# Reading a minibinder interface against a DUF4174 protein

The starting design is an 86-residue minibinder with four β-strands, and the prediction cannot settle on where it sits on its target, a DUF4174 domain-containing protein from Lichenihabitans.

Target sequence (possibly one domain of the protein): MTQTFLIAALTASTFVAAISPAGAAANPLAPYRWTHRVLLVSAPSADDPQLLEQKTMFRAMQKGAAERDLALVEAVGDGAKARALRAAAEVDGAGFRVLLIGKDGGTKMSSETPLGPDVLFPTIDAMPMRRDEAARQP

Starting design: MEKLLEELIKLIEKNKEFEYMIYEDEEYDVVIFVKRKNYEPAKPGEKSSDELFKELSEILKKYPEYDFKIEEEALGHILIFIKKKD

Every structure here, and every gain or loss in binding, comes from computation, and none has been checked by experiment. Each design makes one change to the parent sequence, meaning the best binder so far, and is compared with it. Changes always refer to binder residues.

## The binder's strands and loops

Does L79F, an aromatic ring in place of leucine on strand 4, make a difference?

Result: It ranks worse than the parent sequence. Neither version has a dependable placement on the target, so no contact explains the drop.

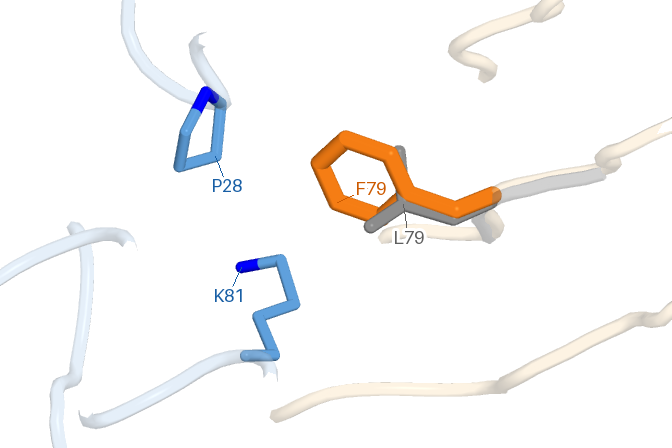
L79F with the old binder laid onto the new pose, showing the old side chain in gray, the new one in orange and target residues P28 and K81 in blue. Dashes in these pictures mark polar contacts in a single prediction; some don't hold up in repeat predictions, and the text doesn't count them.

What happens with E26G, which strips the side chain from a loop glutamate?

Result: The change is predicted to be tolerated. G26 grazes target K63, whereas E26 had no reliable position, but the ranking stays about level and E26 is kept.

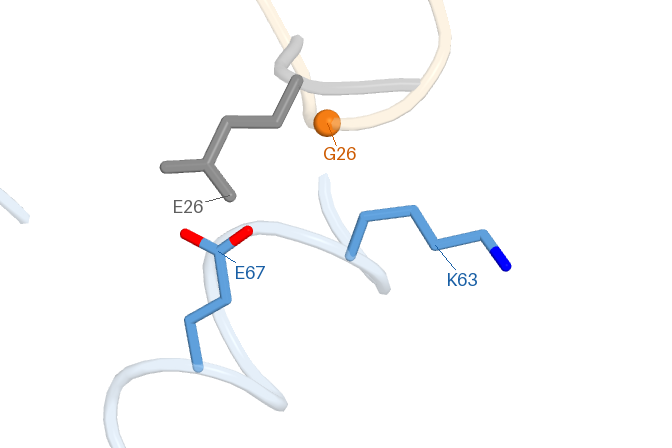
E26G, with target K63 and E67.

How does L79P, a proline on strand 4, fare?

Result: It scores below the parent sequence. The binder's position remains uncertain. Proline lacks the backbone NH that strands use to pair, so the cost may lie in the binder's own fold.

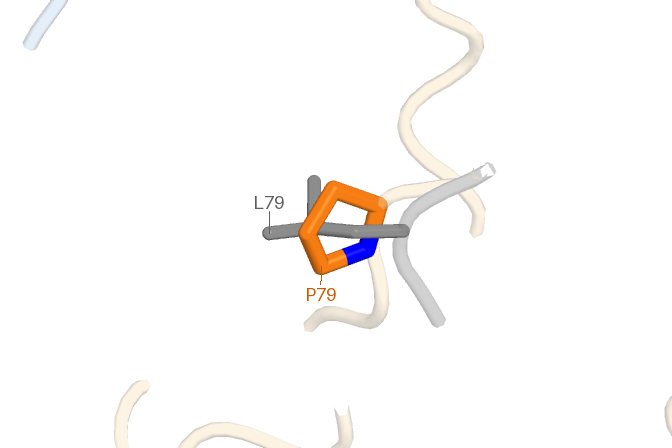
L79P with the old binder laid onto the new pose and no target residue near enough to draw.

What about L79V, a shorter, β-branched side chain?

Result: This is predicted to impair binding, and again no trustworthy pose emerges. Valine generally suits strands, so strand preference alone cannot explain why leucine beats every replacement tried here.

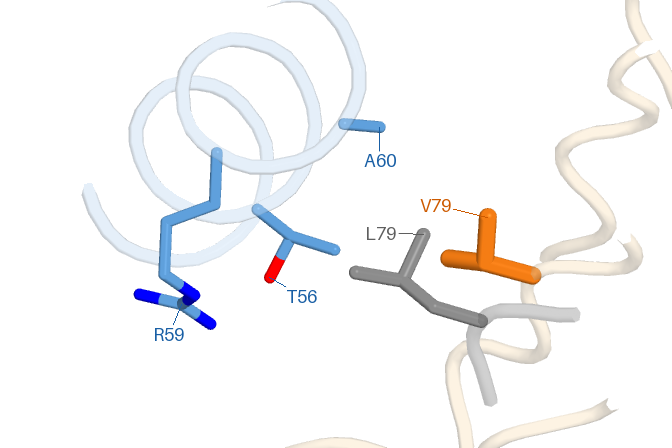
L79V, with target T56, R59 and A60.

Does F68Y, which adds a hydroxyl to a ring on strand 3, matter?

Result: It is predicted to be harmless, though no improvement. The binder is unplaced with either ring, and F68 stays.

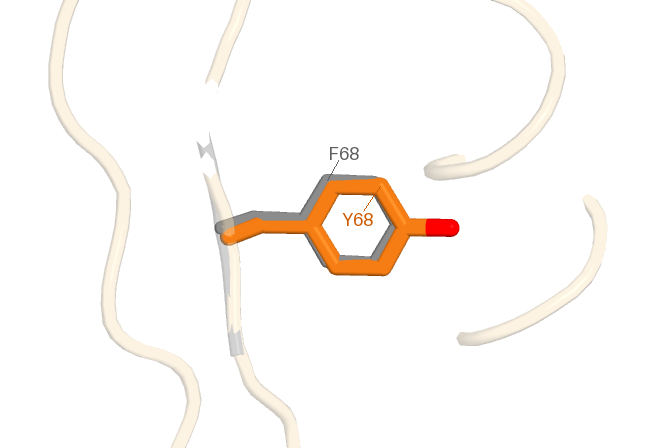
F68Y, with no target residue near enough to draw.

What does N38K, a new positive charge in a loop, do?

Result: The design ranks about level with the parent sequence. Lysine does nothing to settle the pose, and the change is not carried forward.

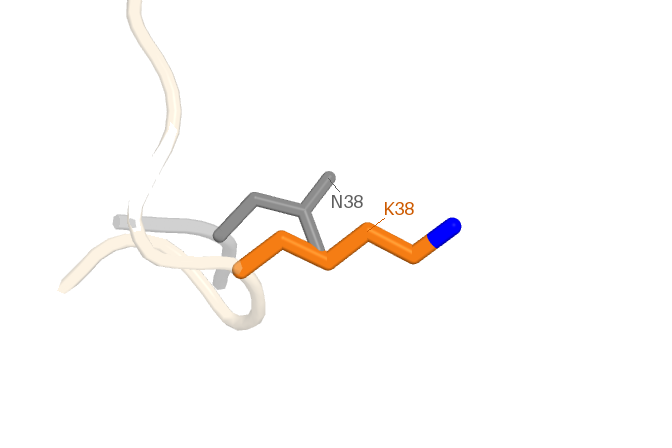
N38K, with no target residue near enough to draw.

And K35N, which takes a positive charge off strand 2?

Result: This change is predicted to be damaging. There is no reliable interface before or after to account for it. Asparagine is a poor strand former, which may contribute.

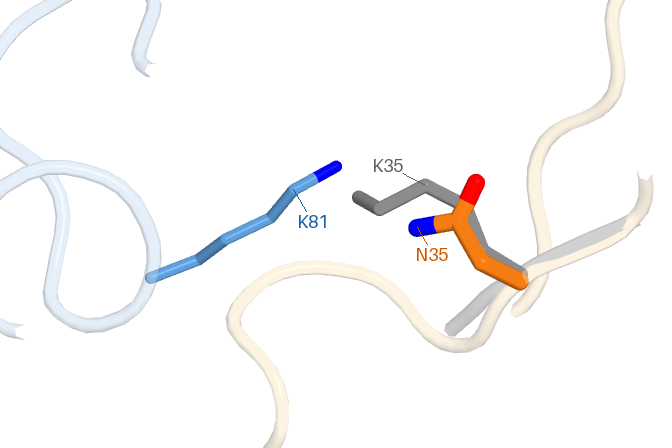
K35N with the old binder laid onto the new pose, and target K81.

## Position 77 on strand 4

How does H77Y, from histidine to the larger tyrosine, compare?

Result: It ranks worse, and the starting design remains the parent sequence. Neither ring gives a well-defined complex, so there are no contacts to interpret.

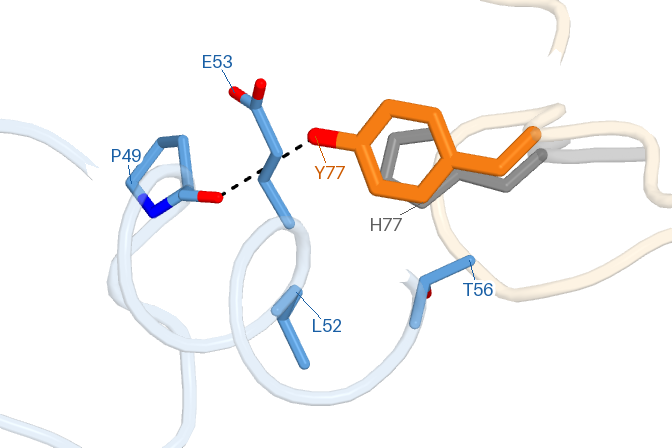
H77Y, with target P49, L52, E53 and T56.

How does H77F, from histidine to phenylalanine, compare?

Result: It scores far above the starting design and becomes the parent sequence. The binder now has a defined pose, with F77 resting against L52, E53 and T56 on a target helix.

Leucine, the threonine methyl and the carbon stem of glutamate together offer a greasy surface. Histidine and tyrosine both carry polar groups that are costly to bury without a partner, which probably explains why only phenylalanine helps. Tyrosine's extra length may also be hard to fit.

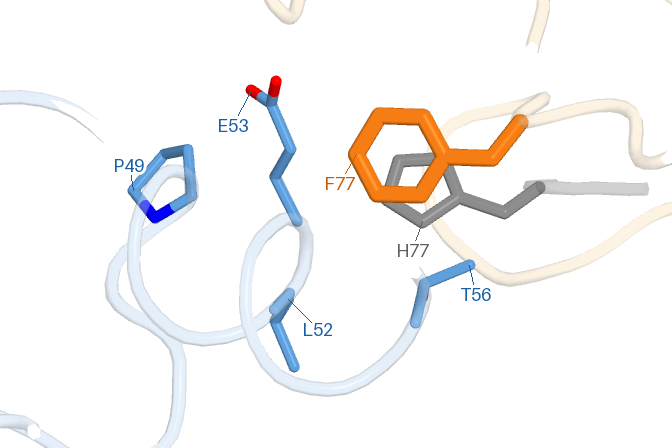
H77F, with target P49, L52, E53 and T56.

## Across the sheet and its edges

What follows from E73L, trading an acid for a hydrophobic residue on strand 3?

Result: The trade is predicted to be tolerated, and is not kept. E73 lies against target T56 and forms a salt bridge with target R59, while leucine only brushes them. Elsewhere, binder Y23 and V31 gain contact with target A60, binder L79 loses it, and binder E26 loses its salt bridge to target R68. The gains and losses may roughly cancel.

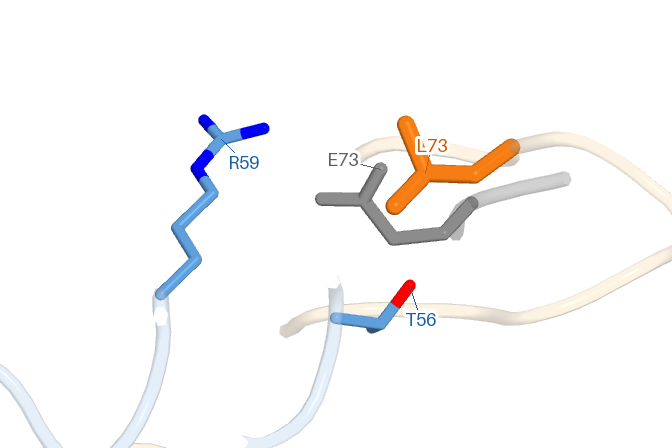
E73L, with target T56 and R59.

What is the effect of F33L, which replaces a ring on strand 2 with a smaller hydrophobic group?

Result: It is predicted to be very harmful. F33 covers target E53, T56 and M57, whereas leucine loses E53 and scarcely reaches the others. The salt bridge from binder E26 to target R68 also disappears. Being hydrophobic is apparently not enough, and the breadth of the ring seems to matter.

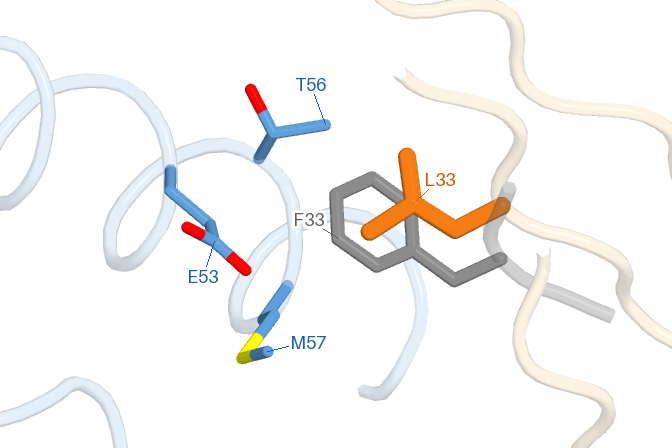
F33L, with target E53, T56 and M57.

What does Y39K, a lysine for a loop tyrosine, bring?

Result: The design ranks far worse than the parent sequence. Y39 leans on target P49, Q50 and E53 and hydrogen-bonds to E53. With lysine, the complex no longer has a reliable pose. A positive charge near a glutamate sounds attractive, but it seems a poor substitute for a rigid ring that provides both packing and a hydrogen bond.

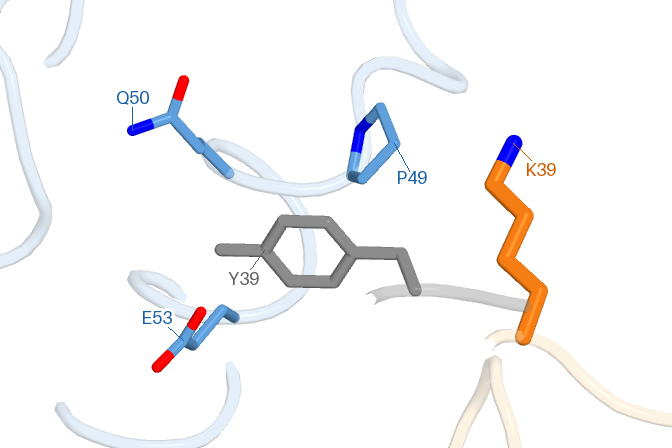
Y39K, with target P49, Q50 and E53.

Does E71D, shortening an acid on strand 3 by one carbon, shift anything?

Result: It is predicted to be harmless. Aspartate makes the same salt bridge to target R59 as glutamate, perhaps because the long, flexible arginine can meet either. With nothing gained, E71 stays.

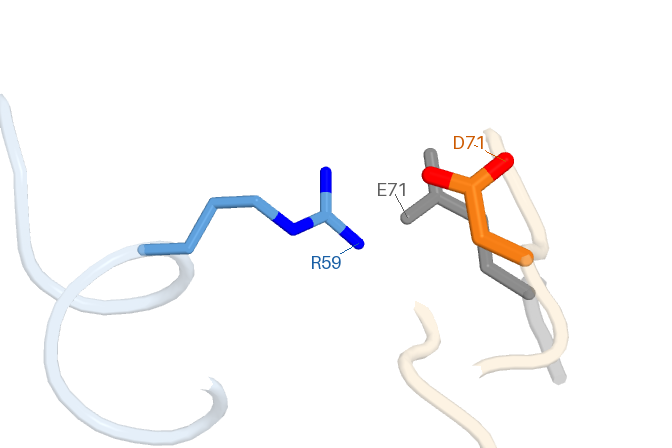
E71D, with target R59.

How does E27N, turning a loop acid into a neutral amide, score?

Result: It scores below the parent sequence. E27 forms a salt bridge with target K63. Asparagine still touches that lysine but has no charge to pair with it, the likely source of the loss.

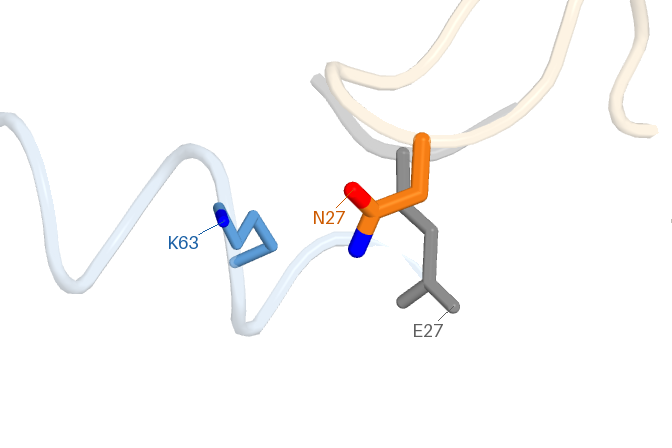
E27N, with target K63.

What about F33H, a different ring on strand 2?

Result: This is predicted to impair binding severely. Phenylalanine's contacts with target E53, T56 and M57 give way to an uncertain pose. Histidine is flat but smaller and more polar. Taken with F33L, this suggests that the position needs a side chain both broad and nonpolar.

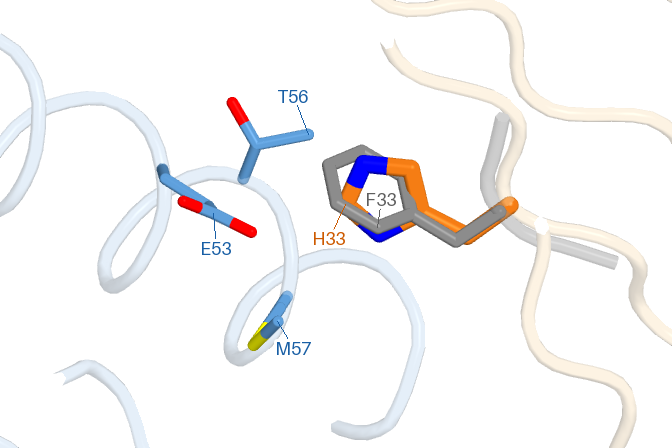
F33H, with target E53, T56 and M57.

## Strand 1 and the loop after it

How does Y23W, a larger ring system on strand 1, perform?

Result: It is predicted to be advantageous and joins H77F in the parent sequence. Tyrosine rests on target P117, and tryptophan keeps that contact while also reaching target A60. Proline rings pack well against aromatic faces, and the wider indole plausibly covers more of the nonpolar surface between these target helices.

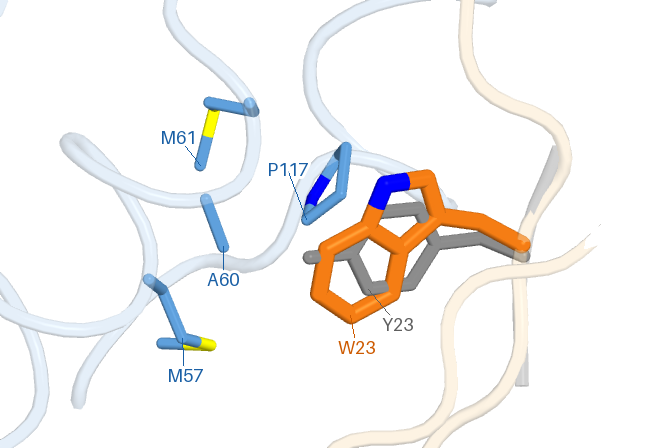
Y23W, with target M57, A60, M61 and P117.

What happens with E26D, a shorter acid in the loop?

Result: The ranking is essentially unchanged, and E26 is retained. Glutamate touches target K63 and E67, sits close to the like charge of E67, and forms a salt bridge with target R68. Aspartate keeps the K63 contact and the nearby like charge but loses the bridge. That bridge therefore appears dispensable, at least while an acid remains here.

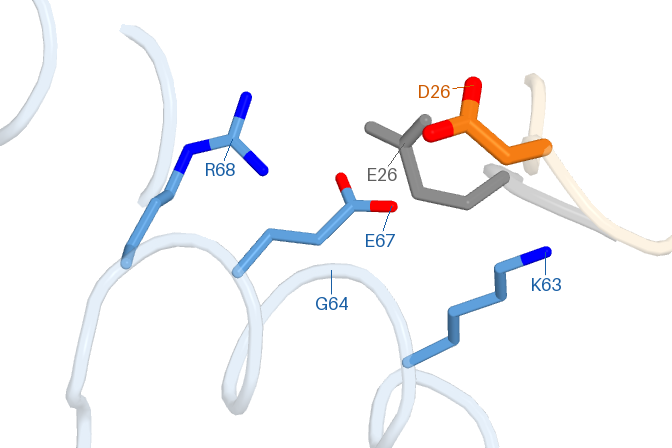
E26D, with target K63, G64, E67 and R68.

Does D25L, from an acid to a hydrophobic residue in the same loop, alter the picture?

Result: It is predicted to be helpful and is carried into the parent sequence. Aspartate only skims target A60 and M61, while leucine nestles against target M61, P117 and F121. That nonpolar patch has little to offer a carboxylate and should suit leucine well.

The neighbors adjust too. Binder W23 gives up target A60 but gains contact with M57 and D118, including a hydrogen bond to D118, and binder M21 loses touch with target G116. The benefit may come from both the leucine's packing and the reseated tryptophan.

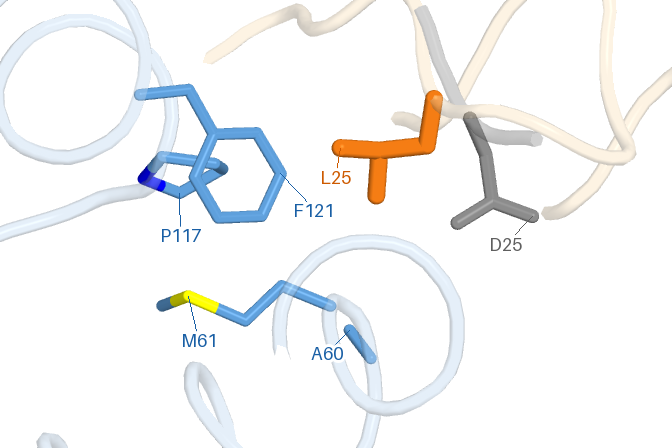
D25L, with target A60, M61, P117 and F121.

What does E26G do in the present parent sequence?

Result: It is predicted to be highly damaging and is not kept. Glycine escapes the like charge of target E67, but it loses the salt bridge to R68 and makes only glancing contact with K63. Binder W23 also loses its hydrogen bond to target D118.

Since E26D shed the bridge at no clear cost, that loss is unlikely to be the whole explanation. Glycine may loosen the loop that positions W23 and L25. The same change was tolerated in the starting design, perhaps because there was then no settled interface to disturb.

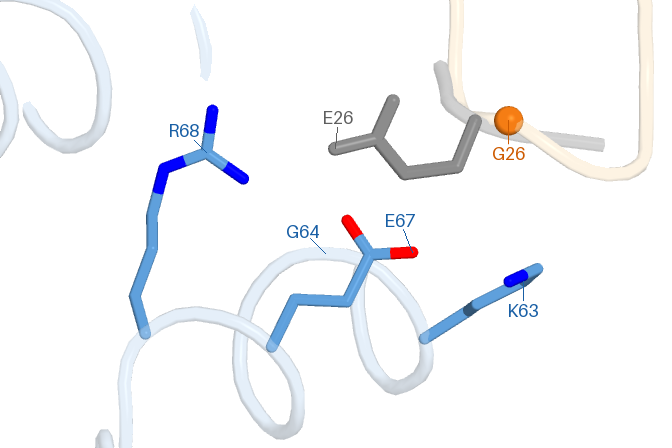
E26G, with target K63, G64, E67 and R68.

## The whole interface

The best design carries Y23W/D25L/H77F. It ranks far better than the starting design, and its interface is predicted with confidence.

Best design: MEKLLEELIKLIEKNKEFEYMIWELEEYDVVIFVKRKNYEPAKPGEKSSDELFKELSEILKKYPEYDFKIEEEALGFILIFIKKKD

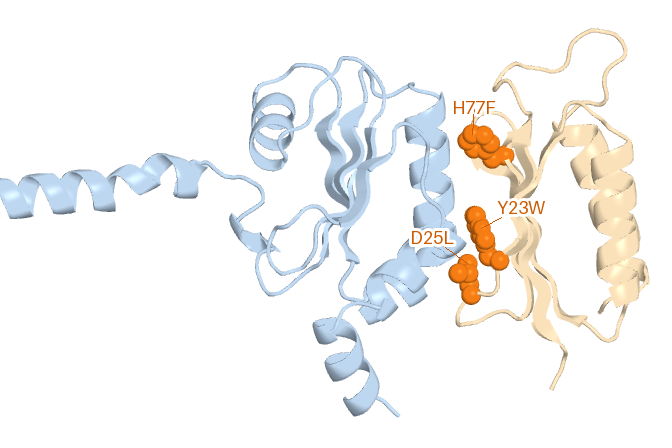
The whole complex, with the target in pale blue, the binder in pale orange and the side chains that differ from the start as orange spheres.

The predictions favor a binder that lays nonpolar side chains along the target's helical surface from P49 to M61. Phenylalanine is preferred at binder position 77, against target L52, E53 and T56, and at position 33, against E53, T56 and M57. Binder Y39 adds packing near target P49 and a hydrogen bond to E53. Binder M21, K35, L75, L79 and F81 fill out this face, though their roles in the settled pose are untested.

Toward target P117, the predictions favor tryptophan at position 23, which can also hydrogen-bond to D118, and leucine at position 25, against M61, P117 and F121.

Acids suit the basic residues at the rim. Binder E71 and E73 pair with target R59, although aspartate serves at 71 and leucine is tolerated at 73. Glutamate is preferred to asparagine at position 27 beside target K63, even though the best design shows only packing there. Either acid serves at position 26, near target R68.

The predictions argue against polar rings at 77, smaller or more polar side chains at 33, lysine at 39, an acid at 25, and glycine at 26 once the loop lies against the target.